# Designing a minibinder for a bacterial acetyltransferase

The target is a ribosomal protein N-acetylase, an acetyltransferase from Pseudomonadota.

Target sequence: MLIETTDAHFAALIAGGAPEGLTVAEGGVETPEMLEMLRDLSATVGEEFAPNAWMIVEDGEVVGLCSLVRIPYVGDTVMIGYGVAESRRRRGIARRAVADLLDWARADYRVSVVTAETSIHNAPSQRVLEANGFTRSGERTDEEDGELFCWRVEV

Starting binder: MAKREYEITRRRADGDTYEVTVRFIGPVSWRVIFTVPDLAAAEALVARQADRHPGDEVRIKRVN

Folding the sequences together gives this model.
């Protein structure tokens, strides 16, 4: 399930602890540096668009994170990013989390299209998106991330 | 610490809409994209974000 990530949730995770009432996957869900950046991202986006960041929670355990990384001040397209804790991968968690994100998007009047980008080398993420009805919409080369497939689904 | 770089891009195919990309530069890089209606909105967004993060290094970069 998805639980909206509050600033207090980020603070707990950054400190190496667990959000109130939850546990955290063995090894944590992300590096402290990434968690600080995701906290800043969520705060930045939250001034203009909320909700925009979620914890992925299974059996009371935080097993991953997801967020919006394209924000439509105009238009109706969002882009999503997600990650599952290394210790919890290959259990179908990402597939279920993306399905839950799409359920959120379908219920939100501001959103008609969900997009994502994956490395051409990241077959697991490509399969997660395909299983959720995404189709390829293009390709692009990014200076830092290399060659990417672009994905979309209408909601 | 992380640096922020703001990039304003004009998208002519969508009726001259604009994107503001916020890139977080550090050990792990990340970005977020705001789709905004015009240059004035893009510049206002950059100004608001820069004002709200005065403790971080902020680089502003404009491209066409």
């Amino acid at each position: 399930m998805l639980i909206e990530t509050t600033d207090a949730h980020f603070a707990a995770l950054i400190a190496g602890g667990a959000p109130e009432g939850l546990t955290v996957a063995e090894g944590g869900v992300e590096t402290p540096e990434m968690l600080e950046m995701l906290r800043d991202l969520s705060a930045t986006v939250g001034e203009e668009f909320a909700p925009n960041a979620w914890m992925i929670v299974e059996d009371g355990e935080v097993v991953g994170l997801c967020s919006l990384v394209r924000i439509p001040y105009v238009g109706d397209t969002v882009m999503i990013g997600y990650g599952v804790a290394e210790s919890r991968r290959r259990r179908g968690i990402a597939r279920r989390a993306v399905a839950d994100l799409l359920d959120w998007a379908r219920a939100d009047y501001r959103v008609s299209v969900v997009t994502a980008e994956t490395s051409i080398h990241n077959a697991p993420s490509q399969r997660v998106l395909e299983a959720n009805g995404f189709t390829r919409s293009g390709e692009r080369t990014d200076e830092e991330d290399g060659e990417l497939f672009c994905w979309r689904v209408e909601v | 610490m992380a640096k922020r770089e703001y990039e304003i891009t004009r998208r002519r195919a969508d009726g001259d809409t604009y994107e503001v990309t916020v890139r977080f530069i550090g050990p792990v890089s990340w970005r977020v994209i705001f789709t905004v209606p015009d240059l004035a909105a893009a510049e206002a967004l950059v100004a608001r974000q820069a004002d709200r993060h005065p403790g971080d290094e902020v680089r502003i970069k404009r491209v066409n």

All structures and mutation effects here are computed predictions, not measurements.

## The target's helical face and the binder's third strand

The first trial is F24R+R31K+Q49L, and there is reason to expect stronger binding than with the starting design. On the binder's second strand, F24 lies against the target's M37, D40 and L41. Arginine trades those contacts for a salt bridge with D40, a natural partner on this acidic helix. On the third strand, K31 keeps the old arginine's salt bridge to the target's D142. In the binder's helix, L49 gives up glutamine's hydrogen bond to the target's T44 and only grazes it.

Nearby, the binder's W30 gains a hydrogen bond to D40. Better pairing with that aspartate may explain the gain, though no mutation is tested alone. This variant becomes the template, the best design so far and the base for new mutations.

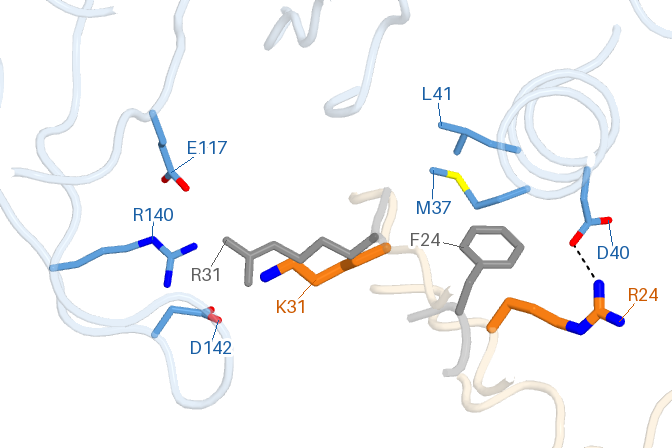
R31K and F24R with target residues including D40, R140 and D142; old side chains are gray, new ones orange and the target's residues blue. Dashes in these pictures mark polar contacts in a single prediction; the text counts only contacts that most of the models share.

Next comes T35V+V36W+R48Y, which is predicted to bind far more loosely than the template. The model finds no convincing placement for it. In the template, the binder's T35 makes backbone hydrogen bonds with the target's I71, Y73 and V74, and neighboring V36 rests against Y73. Tryptophan may be too bulky there, while tyrosine in the binder's helix cannot replace R48's salt bridge to the target's E48. The template stays.

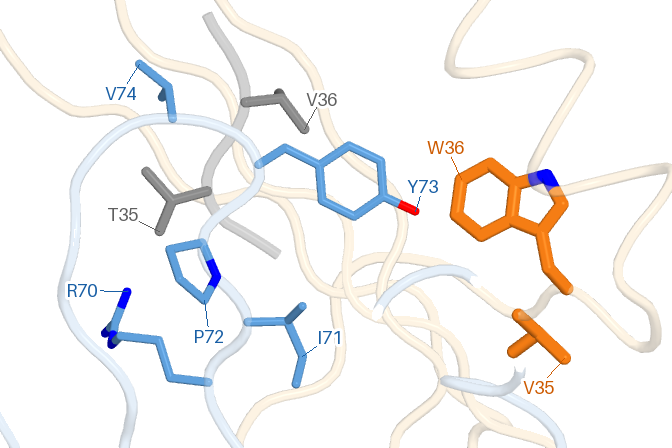
T35V and V36W, with the variant laid onto the earlier design's pose beside target residues R70 to V74.

The W30F+K31R+V36F variant is expected to bind much less strongly, and its position on the target is also uncertain. All three mutations fall on the third strand. Phenylalanine cannot make W30's hydrogen bond to the target's D40, and V36F again puts a large ring where valine meets the target's Y73. K31R restores a residue that paired with D142 in the starting design, so it seems the least likely cause. None is kept.

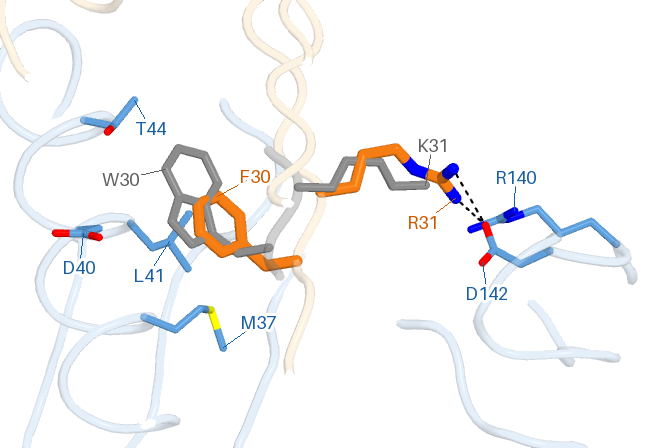
W30F and K31R with the target's M37, D40, L41, T44, R140 and D142.

With W30Y+H53Y, there is reason to expect much stronger binding. Like the tryptophan, Y30 lies against the target's M37, D40 and L41 and hydrogen-bonds to D40, but it also forms a hydrogen bond with T44. At the end of the binder's helix, H53 only brushes D40 and T44, whereas Y53 hydrogen-bonds to T44. The binder's F34 also settles against that threonine.

Tyrosine seems well suited to this mixed surface, offering a ring for the greasy side chains and a hydroxyl for the polar ones. The two mutations share the credit, and both enter the template.

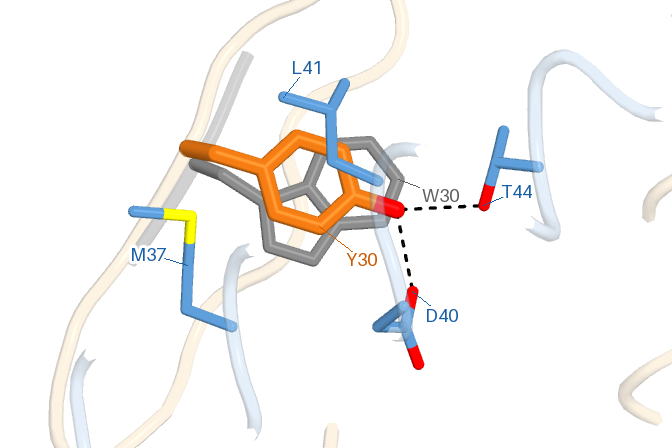
W30Y with the target's M37, D40, L41 and T44.

## The margins of the interface

T17R+S29N comes out far looser than the template in the prediction, with no reliable bound structure. T17, on the binder's second strand, touches the target's V74, while loop residue S29 just skims M37. A long, charged arginine may be a poor neighbor for valine, but these modest contacts do not explain so large a loss. Both mutations are dropped.

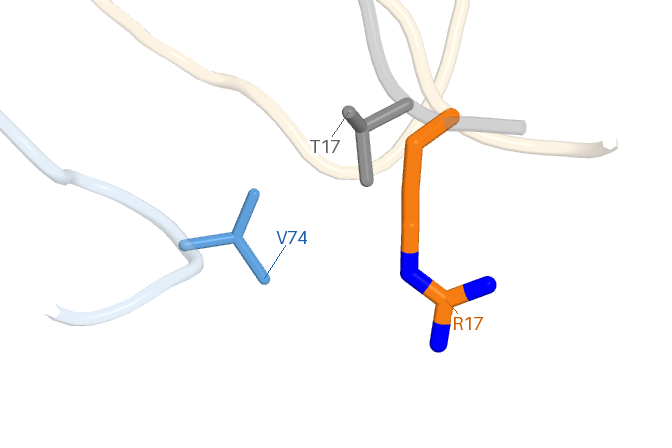
T17R, with the variant laid onto the earlier design's pose near the target's V74.

The A44R variant is predicted to bind about as strongly as the template. Neither alanine nor arginine at this position in the binder's helix makes lasting contact with the target, so the added charge apparently has nothing to pair with. The template keeps its alanine.

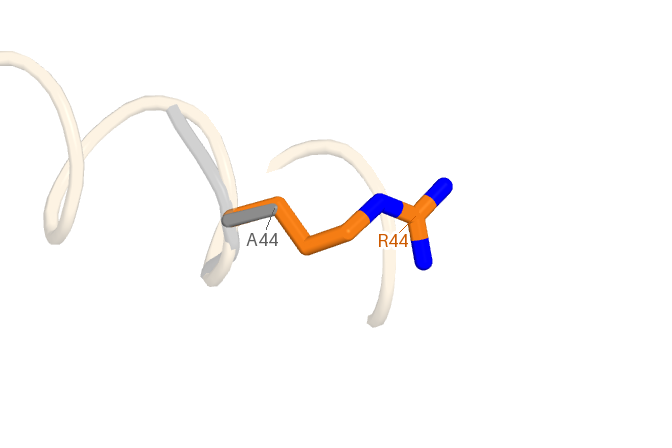
A44R, with no target residue close enough to be drawn.

## Along the target's strands

For S29L+T35A, there is reason to expect much weaker binding, and the model cannot settle on a complex. The binder's S29 has only its light touch on the target's M37 to lose. T35 does more: besides its backbone bonds, it hydrogen-bonds to the target's R70 and nestles against V74. Alanine lacks both the hydroxyl and the branched shape that favors a strand, which makes it a plausible cause, although leucine could also disturb the loop. The template is unchanged.

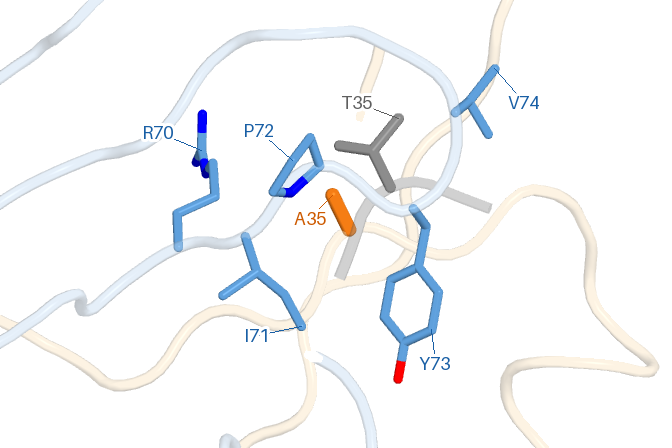
T35A with target residues R70 to V74.

E19R+K31L is predicted to be much looser too, again without a dependable pose. The binder's E19, on the second strand, forms a salt bridge with the target's R70, and arginine would turn that attraction into repulsion. Leucine removes K31's unfavorable proximity to the target's R140, but also its salt bridge to D142. Either lost pairing could matter, and neither mutation is retained.

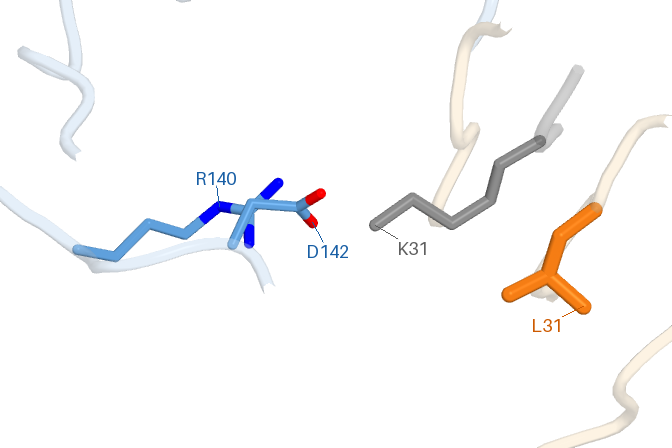
K31L, with the variant laid onto the earlier design's pose near the target's R140 and D142.

## Around the end of the binder's helix

The P54R variant is predicted to bind more strongly. This position lies in the loop after the binder's helix, and neither proline nor arginine makes steady contact with the target. The differences appear elsewhere: the binder's R4 and R24 gain salt bridges with the target's E36, and its Y6 gains a hydrogen bond to D40. The binder's R11 also moves away from the like-charged target residue R70, while R52 loses hydrogen bonds to the target's backbone.

Replacing a rigid proline may let the binder sit a little differently, or the extra positive charge may suit the acidic surface. Either effect would be indirect. P54R joins the template.

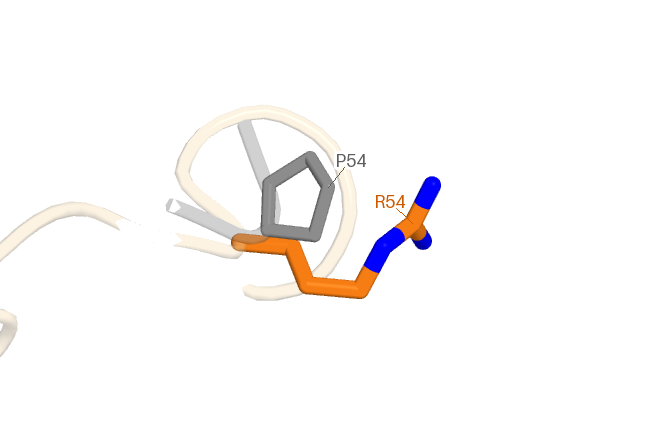
P54R, with no target residue near enough to appear.

There is reason to expect that T17S+R52W weakens binding greatly. The smaller serine loses T17's contact with the target's V74. In the binder's helix, R52 lies along the target's A43 and T44, whereas tryptophan reaches only A43. The binder's R4 also loses its salt bridge to D40, and R24 loses its bridges to E36 and D40. That disrupted charge network may account for the drop, though either mutation could be behind it. The template stands.

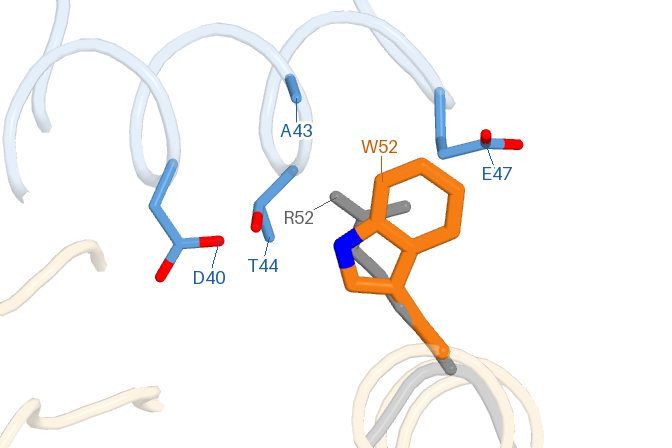
R52W with the target's D40, A43, T44 and E47.

## The binder's sheet and its loops

V22A+T35S is modelled as far looser than the template. V22, on the binder's second strand, only grazes the target's T44, and alanine loses that touch. S35 keeps the backbone bonds and the hydrogen bond to the target's R70, but without threonine's methyl group it no longer fits against V74. The binder's R4 and R24 also let go of E36. Both mutations remove branched side chains, so a less stable sheet is one possible reason. Neither is adopted.

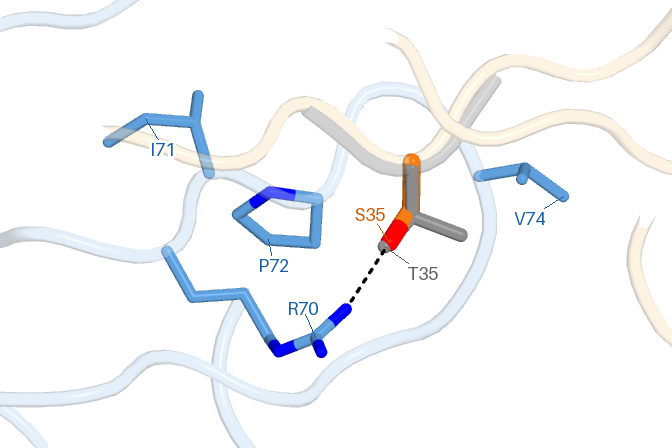
T35S with the target's R70, I71, P72 and V74.

The V22P variant is expected to bind much less strongly, and no trustworthy complex emerges. Valine's slight contact with the target's T44 hardly explains this. Proline restricts the backbone and lacks the amide hydrogen used in strand pairing, so the likelier problem is damage to the binder's own sheet. V22 stays.

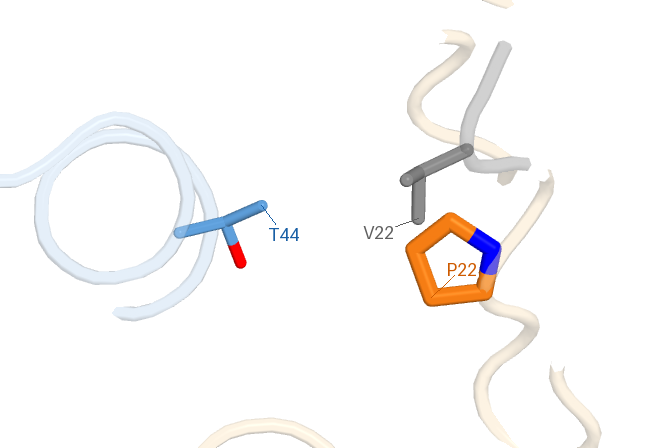
V22P, with the variant laid onto the earlier design's pose near the target's T44.

With V28T+P37L, there is reason to expect much weaker binding. These positions sit in the loops at either end of the third strand. V28 touches the target's E33, M34 and M37, while the more polar threonine retains only M34. L37 keeps proline's contact with the target's V74, but the binder's T17 loses that valine and T35 loses its hydrogen bond to R70. A few contacts form elsewhere, apparently too little to compensate. The template remains as it is.

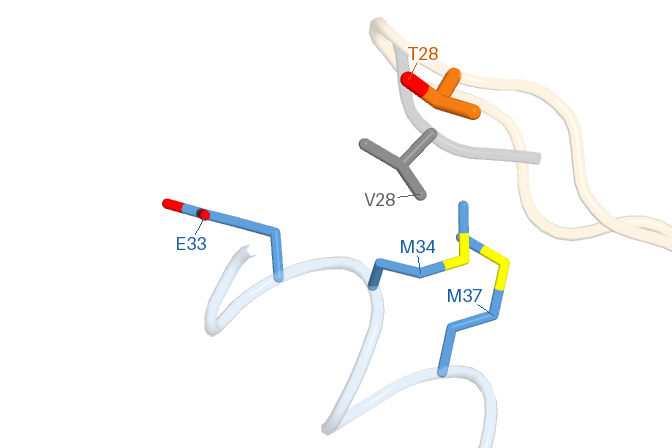
V28T with the target's E33, M34 and M37.

R23T+L49P is predicted to be much looser, and the model cannot place it with any certainty. Threonine cannot reproduce the salt bridge from R23, on the binder's second strand, to the target's E144. L49 makes only glancing contact with the target's T44, but proline there could break the binder's helix. The pair is set aside.

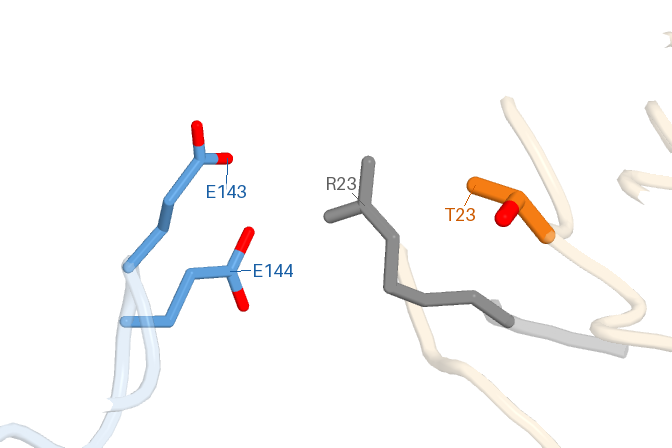
R23T with the target's E143 and E144.

The F34T+T35V variant is expected to bind far less strongly, also with no clear bound position. The binder's F34 lies among the target's T44, V45, I71 and Y73, spanning helix and strand, and threonine is probably too small and polar to fill that space. Valine preserves T35's shape but removes the hydroxyl available to R70. Both original residues stay.

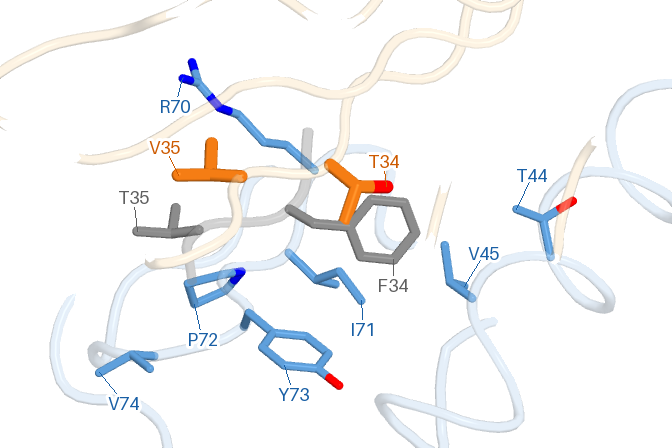
F34T and T35V with the target's T44, V45 and R70 to V74.

## Facing R140 and D142

There is reason to expect that K31Q makes binding much weaker. Glutamine escapes the like charge of the target's R140, but gives up the salt bridge with D142 and merely brushes V69. The binder's F34 also loses contact with T44. Because this mutation stands alone, it suggests that the attraction to D142 outweighs the repulsion from R140, which also fits the earlier variant carrying K31L. Lysine is kept.

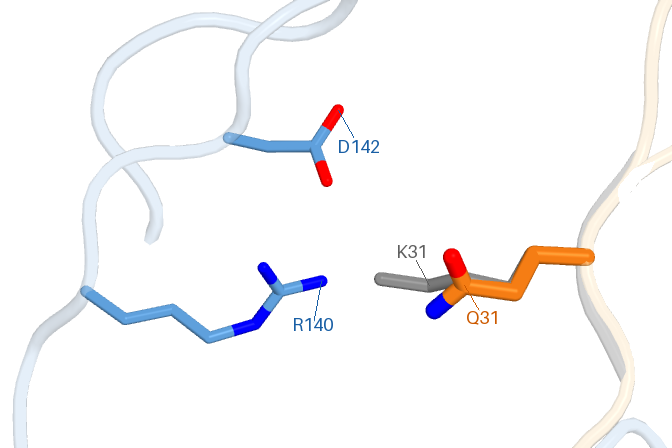
K31Q with the target's R140 and D142.

## What this target wants from a binder

The best design overall carries F24R+W30Y+R31K+Q49L+H53Y+P54R. Its modelled interface is confident, and it is predicted to bind much more strongly than the starting design.

Final binder: MAKREYEITRRRADGDTYEVTVRRIGPVSYKVIFTVPDLAAAEALVARLADRYRGDEVRIKRVN

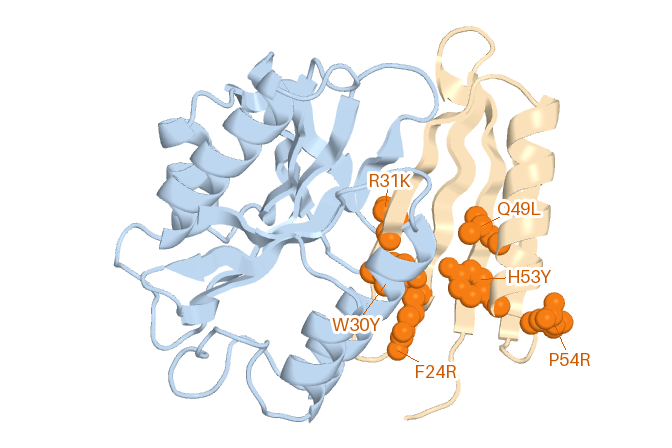
The whole final complex, with the target pale blue, the binder pale orange and side chains that differ from the start as orange spheres.

The predictions favor a binder whose third strand pairs, through I33 and T35, with the target's backbone from V69 to V74. Along that strand they favor nonpolar V32, a large ring at 34, threonine at 35 and a compact valine at 36. Every variant that replaces T35 or enlarges V36 fares badly, though each carries other mutations too.

Against the target's helix, the predictions favor tyrosines at binder positions 30 and 53, hydrogen-bonding to T44, with nonpolar V28 beside the methionines. Charges do best when matched locally: binder R4 and R24 with target E36 and D40, E19 with R70, R23 with E144, and R48 with E48. The positive charge at binder position 31, facing D142, has the most direct support. Arginine at 54 appears to help indirectly.

The changes to avoid, according to these predictions, are neutralizing or reversing those paired charges, shrinking the side chains that meet the target's nonpolar patches, and putting proline inside the binder's strands or helix.